# Shaping a minibinder for a Verrucomicrobiota GTP pyrophosphokinase

Let's begin on the surface our binder covers. The target, a GTP pyrophosphokinase from Verrucomicrobiota, presents a patch of helices bearing leucine, isoleucine, methionine and phenylalanine, with charged side chains and loops alongside. Everything we say about binding here, structures and outcomes alike, is computed rather than measured.

Here is the target: MPDLERALQIAVQSHTGQTDKNGAAYIFHPIRVMMRCTTPNAKIVALLHDVVEDTAITFEQLQTEGFSSEVLSTLRLVTHLPNVPYDEYIDHVLTDRTAIEVKIADLEDNSDIRRLQEIDDRSVARLRKYLLAYRRLTAKRDENVA

And here is our 90-residue starting binder: GKKKREEKMEQLEEEIKILELIFKALKELEKMMRERAKKAAKDGKDGGKKSNKEFRKMRRQQRRQFREMRKDLRKKYKQYKKELKELKKQ

Structure prediction before any mutation:
């Protein structure tokens, strides 16, 4: 419980002042993603999954907070570095069951038709990319369950 | 069996505690966002009615977002409480 509560505090503090494309507070996204996850580690990673990518917080700072090596390793996998092609990033996510769960939940939230804006060429390309990744991730999840 | 039921009960108790933490965090976040919105409106207040209209639209949008999130959380909370109660009867 302390690790989850601390992750929530960090996510709220670090995303304060950020908005999504609809003008809503950004923090609602990691909370919704976390609510889709089923294990404690997946919930923690979901809350933190955009913190390093979108804020000034570093992996070194999160390590100092005392998060487990397992949580930090998974968080590194779900953090998309700018010099890594998206397909290669998804290859890395596919190596870890918790990373897979978090990324599936992330893509589901990002593709929720209720929050999609008007469609333009960039948004269509992004959704195509998300659908392809989603199919790879759910296929791997289903293999791991079998 | 008995161990799986106990594990499910522990998981539900943890999920309920998580929802309680999120309710607390949302309350604090909503307070913080109202204060930020007031400051933004104050900075543009003497700029006239346009700034006030944008502030009211932003507040309505924020209130809707919090209302929807709390509604979803309450639904899950009630569901988990009901499931836990049923498992305790066994």

The binder's first helix runs past target Lys43, Met34 and Leu8, while its second lies against target Phe28 and Met35. In each round, a script mutates the best design so far, which we call the incumbent.

## Round 1

We open with E15K and K17R in the first helix. Binder Glu15 forms a salt bridge with target Lys43, and binder Lys17 touches target Met1.

The pair is predicted to be tolerated, without gain, so the incumbent stays. Neither new residue keeps a steady contact, suggesting that both original interactions are dispensable.

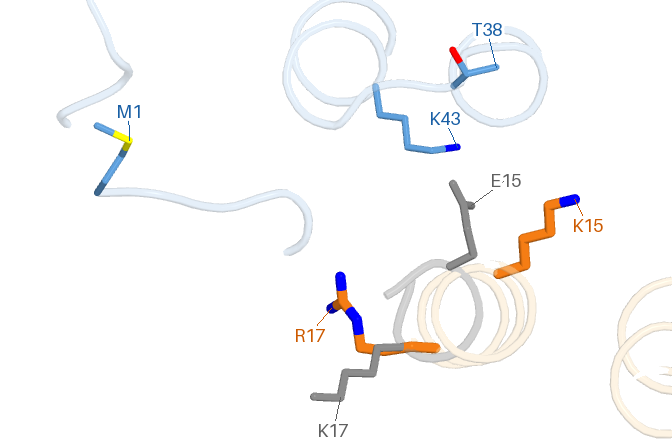
E15K and K17R near target Met1, Thr38 and Lys43, with old side chains gray, new ones orange and target residues blue. Here and below, any dashes link polar atoms that lie close in one sampled model; the text goes by what most predictions agree on, which may be fewer bonds.

## Round 2

Next come I22N and Q62T. Binder Ile22 rests against target Met34 and Met35; Gln62, in the binder's second helix, has no stable partner.

This is a better predicted binder and becomes the incumbent. The pose shifts, and binder Asn22 hydrogen-bonds to target Lys43 and the Met35 backbone, while binder Thr62 meets target Phe28. An amide can both donate and accept hydrogen bonds, which plausibly suits this spot, though either mutation could be responsible.

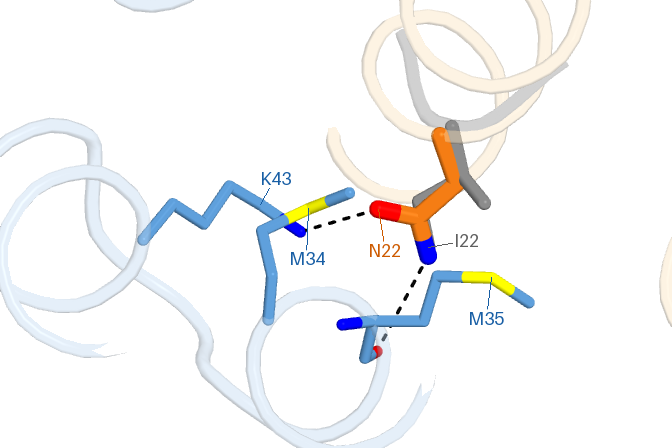
I22N beside target Met34, Met35 and Lys43, with the old binder overlaid on the new pose.

## Round 3

Now consider A25L and M32L, both in the first helix. Binder Ala25 only grazes target Leu8 and Met34, while binder Met32 covers target Leu8, Gln9 and Val12.

The combination is predicted to be advantageous, and we carry both forward. Binder Leu25 reaches target Leu4 and Met34, and Leu32 keeps the methionine's partners. Filling hydrophobic space at position 25 is a likely, though unisolated, explanation.

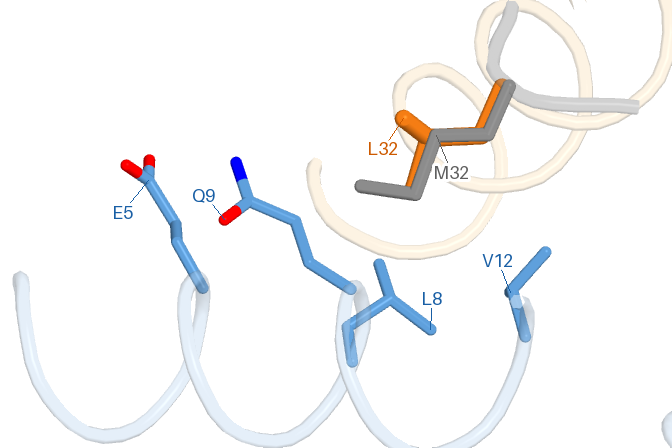
M32L beside target Glu5, Leu8, Gln9 and Val12.

## Round 4

Take E14Y and M69F. Binder Glu14 makes no lasting contact; Met69, in the binder's second helix, spans target Phe28 and Met35.

The variant scores far below the incumbent. The tyrosine meets target Pro40 and Lys43, and the phenylalanine meets target Phe28, Ile31 and Arg32. The pose moves and binder Asn22 loses its bond to the target backbone, perhaps because a ring needs extra room.

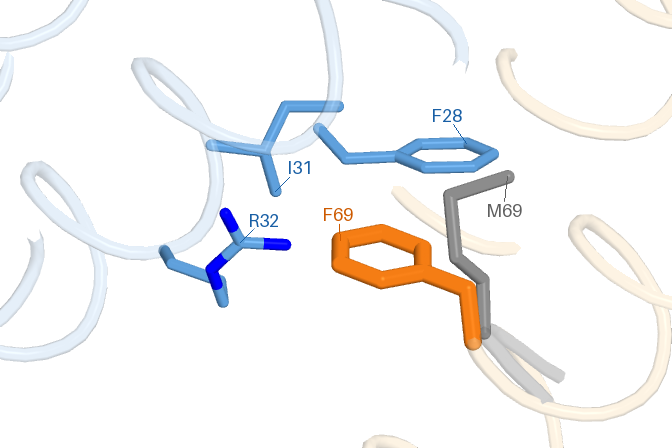
M69F near target Phe28, Ile31 and Arg32, with the old binder overlaid on the new pose.

## Round 5

E14Y returns, this time with R36H. Binder Glu14 has no regular partner, and binder Arg36 touches target Gln13.

The result scores level with the incumbent, which stays. The tyrosine hydrogen-bonds to the backbone of target Thr38, and the histidine touches target Val12 and Gln13. That points toward M69F as the previous round's problem.

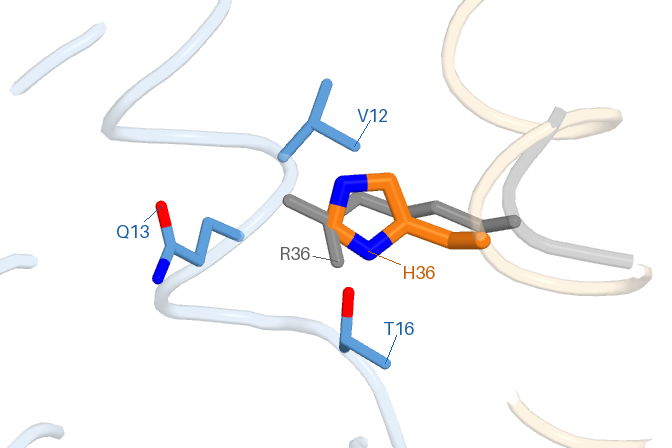
R36H near target Val12, Gln13 and Thr16.

## Round 6

What about N22Y and Q61Y? Binder Asn22 bonds to target Met35 and Lys43; binder Gln61 bonds to the loop backbone at the target's own Asn22 and Ala24.

These are predicted to be severely damaging. Binder Tyr22 keeps the bond to target Lys43, and binder Tyr61 leans on target Gly23 and Ala24, but the backbone hydrogen bonds vanish at both sites. Ring packing apparently cannot replace them.

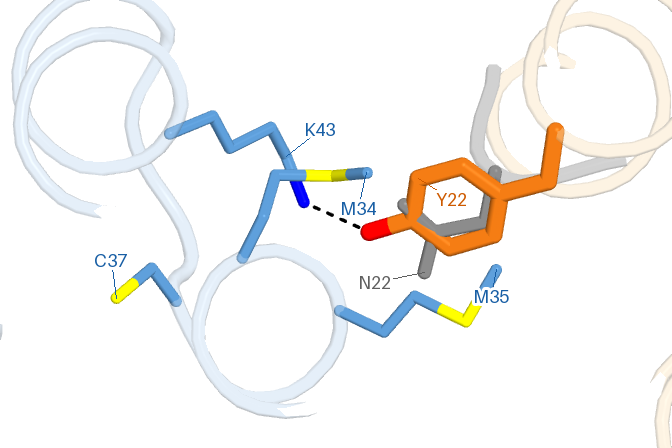
N22Y among target Met34, Met35, Cys37 and Lys43.

## Round 7

Q61R and F66I alter the second helix, where binder Gln61 holds that same loop and binder Phe66 contacts target Phe28.

The pair is computed to be neutral and isn't kept. The arginine bonds to the backbone of target Asn22 and Gly23, and the isoleucine still touches target Phe28, so both roles seem preserved.

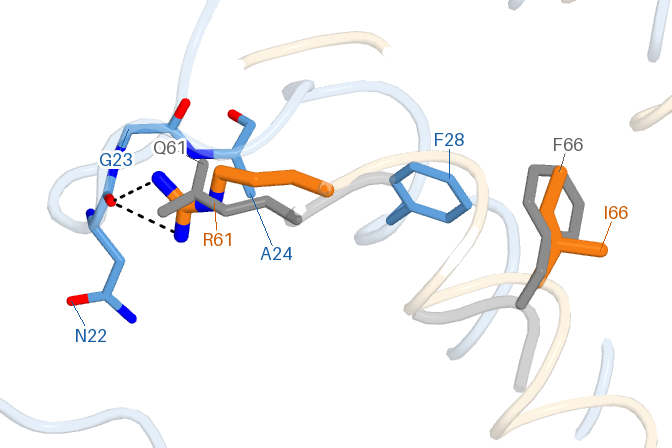
Q61R and F66I with target Asn22, Gly23, Ala24 and Phe28.

## Round 8

Here we have L25W and F66L. Binder Leu25 sits against target Leu4 and Met34, and binder Phe66 against target Phe28.

This is a far poorer predicted binder. It cannot be placed reliably on the target, so we have no contacts to interpret. Tryptophan may be too bulky, but F66L could contribute.

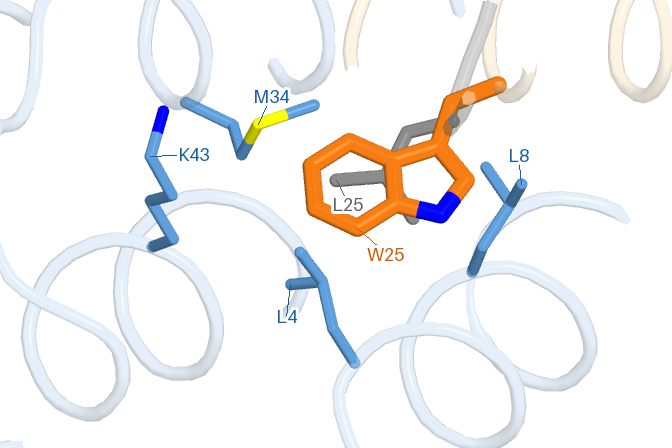
L25W with target Leu4, Leu8, Met34 and Lys43.

## Round 9

We turn to R36H and M58Q. Binder Arg36 contacts target Gln13, and binder Met58 contacts Ala25 in the target's loop.

Both are predicted to be tolerated, leaving the incumbent in place. The histidine hydrogen-bonds to target Gln13, while the glutamine merely brushes target Thr19. Neither site appears decisive.

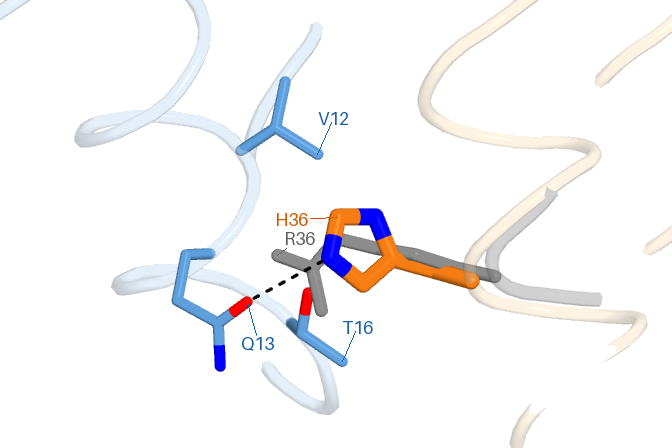
R36H beside target Val12, Gln13 and Thr16.

## Round 10

E28M and T62D remove one acid and add another. Binder Glu28 lies on target Leu8, and binder Thr62 on target Phe28.

The design scores about even and isn't adopted. The methionine spreads over target Glu5, Leu8 and Gln9, and the aspartate still meets target Phe28. Threonine itself therefore seems inessential, hinting that I22N mattered more in round 2.

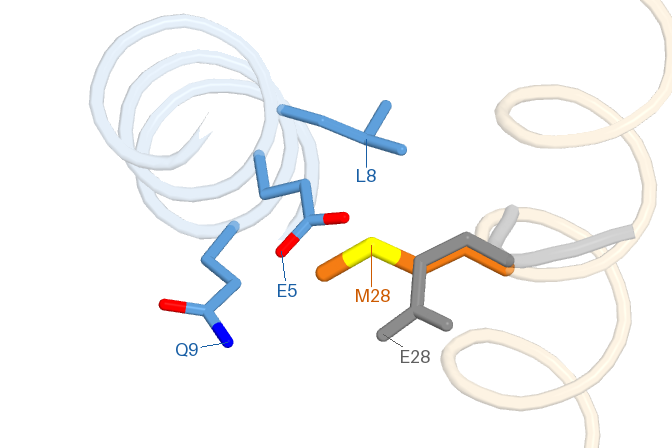
E28M near target Glu5, Leu8 and Gln9.

## Round 11

Consider L29A with F66L. Binder Leu29 nestles among target Leu8, Phe28 and Ile31, and binder Phe66 touches that same phenylalanine.

The pair is computed to be strongly unfavorable. The alanine reaches only target Leu8, the new leucine disengages, and binder Thr62 and Gln65 lose target Phe28. The hydrophobic center probably loosens, but F66L appears in round 8 too, so we can't blame L29A alone.

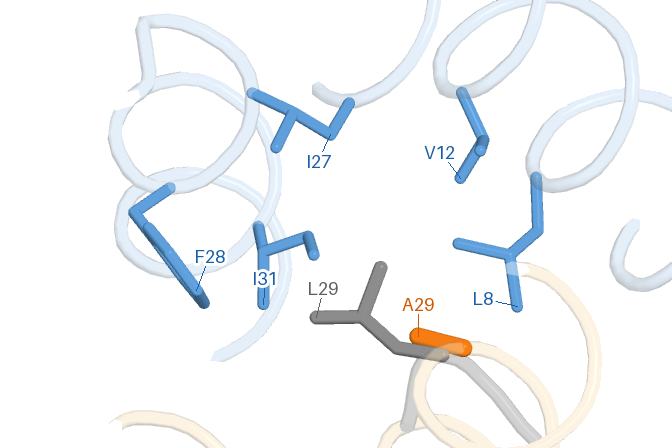
L29A among target Leu8, Val12, Ile27, Phe28 and Ile31.

## Round 12

Now L26A joins R36H. Binder Leu26 just skims target Ile31 and Met35, while binder Arg36 meets target Gln13.

Predicted binding is essentially unchanged, as is the incumbent. The alanine skims target Met35, and the histidine adds target Val12. This leucine presumably contributes too little contact to be missed.

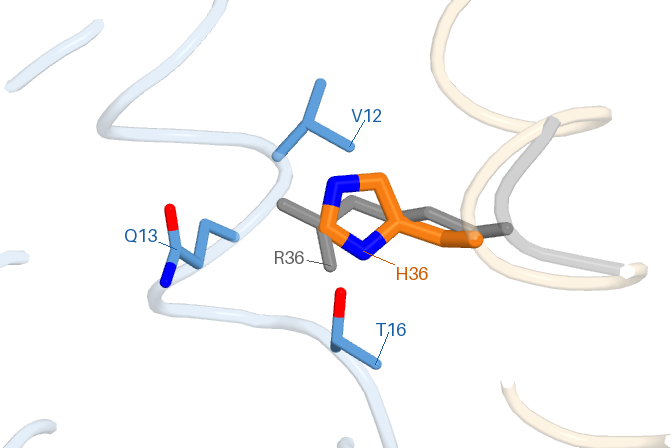
R36H alongside target Val12, Gln13 and Thr16.

## Round 13

Next are L21F and M69L. Binder Leu21 touches target Leu4 and Lys43; binder Met69 touches target Phe28 and Met35.

The variant scores below the incumbent. The phenylalanine retains only target Leu4, and the leucine only target Phe28. Binder Asn22 also loses both hydrogen bonds, possibly disturbed by its larger neighbor.

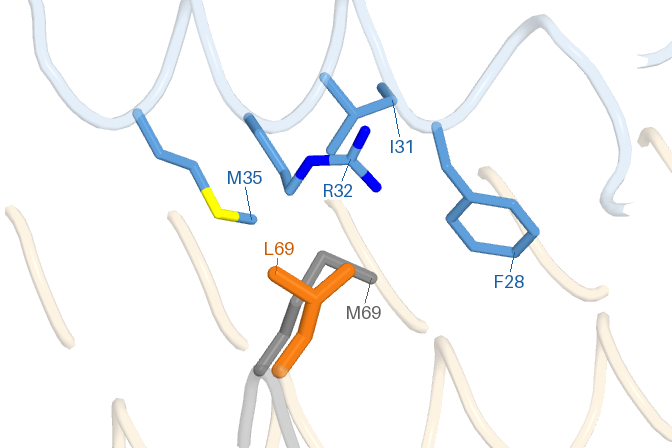
M69L near target Phe28, Ile31, Arg32 and Met35.

## Round 14

L21M and R36Y replace the leucine on target Leu4 and Lys43 and the arginine on target Gln13.

We get a poorer predicted binder. Both replacements keep their partners, the methionine adding target Met1 and the tyrosine adding target Val12 and a hydrogen bond to Gln13. However, binder Asn22 loses its bond to the target backbone, which may outweigh those gains.

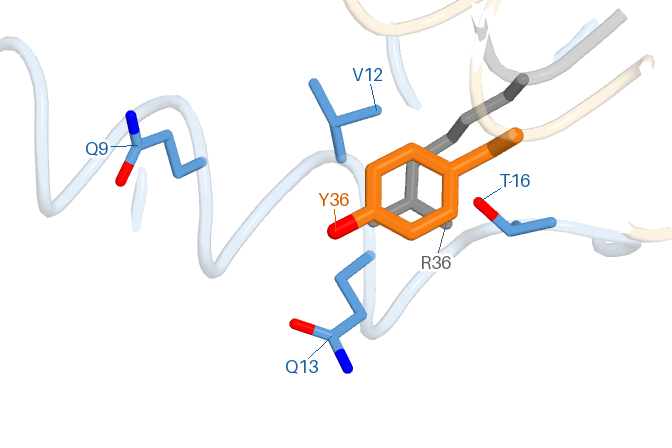
R36Y with target Gln9, Val12, Gln13 and Thr16.

## Round 15

Let's try L21S and M33L. Binder Leu21 contacts target Leu4 and Lys43, and binder Met33 contacts target Ile27 and Phe28.

These are predicted to be heavily damaging. The new leucine preserves the methionine's contacts, but the serine finds no steady partner and binder Asn22 releases the target backbone. Serine is probably too small and polar here.

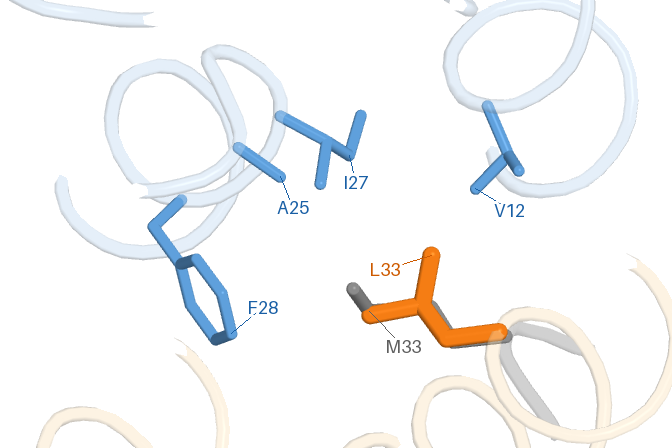
M33L among target Val12, Ala25, Ile27 and Phe28.

## Round 16

N22L comes with R36H. The binder's asparagine bonds to target Met35 and Lys43, and its arginine touches target Gln13.

This design scores far below the incumbent. The leucine touches target Met34 without either hydrogen bond, and the histidine moves to target Thr16. Since R36H is repeatedly tolerated elsewhere, losing the amide is the likely cause.

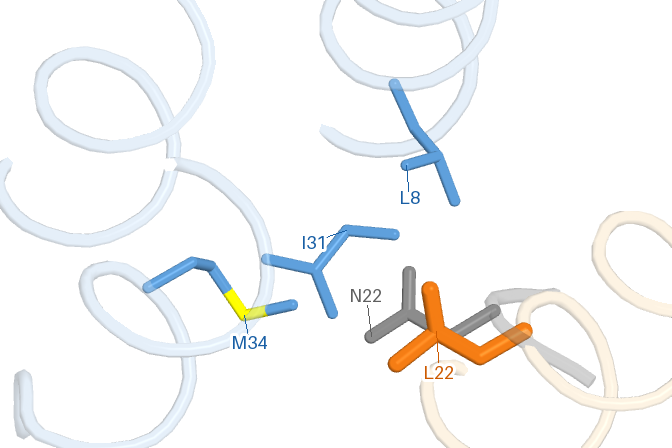
N22L near target Leu8, Ile31 and Met34, with the old binder overlaid on the new pose.

## Round 17

How about I18A and L21Y? Binder Ile18 rests on Thr38 in a target loop, and binder Leu21 on target Leu4 and Lys43.

The combination is computed to be unfavorable. The alanine loses contact, the tyrosine keeps only target Leu4, and both hydrogen bonds from binder Asn22 disappear. As in round 13, a ring at position 21 seems to unsettle its neighbor.

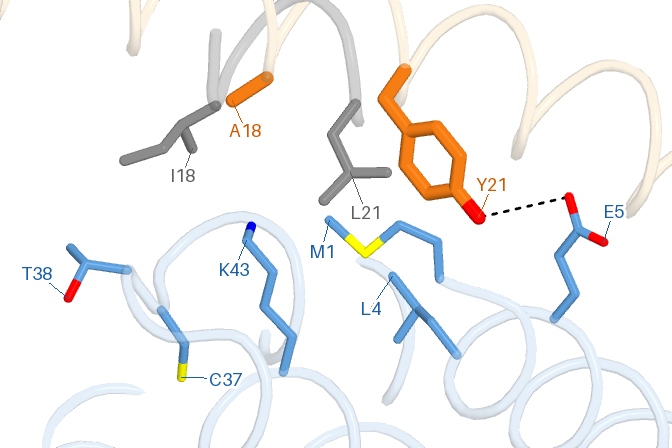
L21Y and I18A near target Leu4, Thr38 and Lys43.

## Round 18

Now we pair I18A with N22L, changing the isoleucine on target Thr38 and the asparagine bonded to target Met35 and Lys43.

The result is a much poorer predicted binder. In a shifted pose, the alanine is disengaged and the leucine lies on target Ile31, Met34 and Met35, while binder Leu25 leaves its partners. Greasy contact again seems no substitute for directional hydrogen bonds.

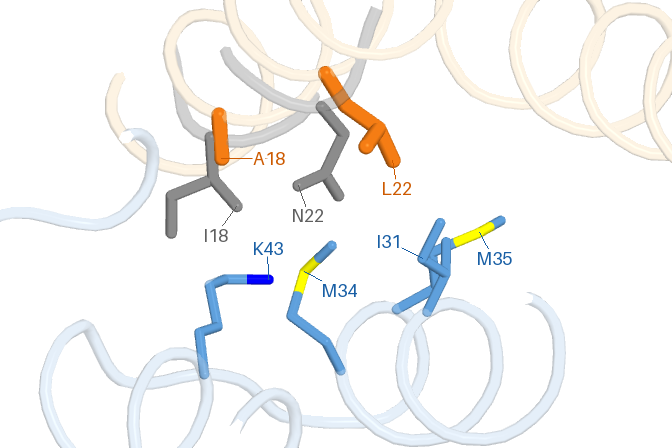
N22L and I18A with target Ile31, Met34, Met35 and Lys43, the old binder overlaid on the new pose.

## Round 19

Take E28M and L32F. Binder Glu28 touches target Leu8, and binder Leu32 covers target Leu8, Gln9 and Val12.

The mutations are predicted to be tolerated, but don't displace the incumbent. The methionine touches target Glu5, and the ring adds that residue to the leucine's contacts. There appears to be spare room, with little reward for filling it.

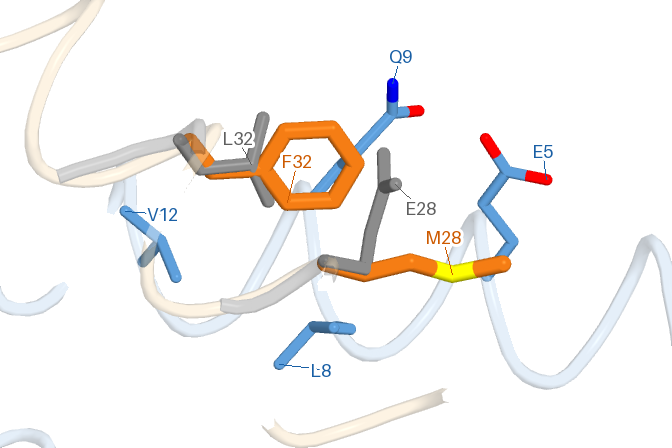
L32F and E28M beside target Glu5, Leu8, Gln9 and Val12.

## What this target wants

Our best design comes from round 3 and carries I22N, A25L, M32L and Q62T. It scores far above the start, with a confidently predicted interface.

Here is its sequence: GKKKREEKMEQLEEEIKILELNFKLLKELEKLMRERAKKAAKDGKDGGKKSNKEFRKMRRQTRRQFREMRKDLRKKYKQYKKELKELKKQ

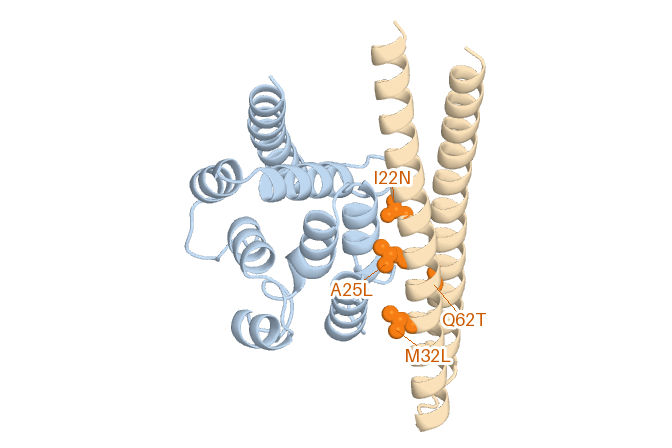
The final complex, with the target pale blue, the binder pale orange and side chains changed from the start as orange spheres.

The predictions favor asparagine at binder position 22, bonding to target Lys43 and the Met35 backbone. Every variant that loses that backbone bond scores lower. Nearby, they favor leucines at binder positions 21, 25 and 29, covering target Leu4, Leu8, Phe28, Ile31 and Met34.

On the second helix, they favor a side chain at 61 that hydrogen-bonds to the target's loop backbone, such as glutamine or arginine, with phenylalanine or isoleucine at 66 and methionine at 69 against target Phe28. Binder positions 26, 28, 32, 36, 58 and 62 look more forgiving.

Because the mutations come in pairs, these assignments remain inferences. Still, the predictions argue against aromatic rings at binder positions 21, 22, 25 and 69, against shrinking 21 or 29, and against leucine at 22 or 66. They favor snug hydrophobic packing that leaves the hydrogen bonds intact.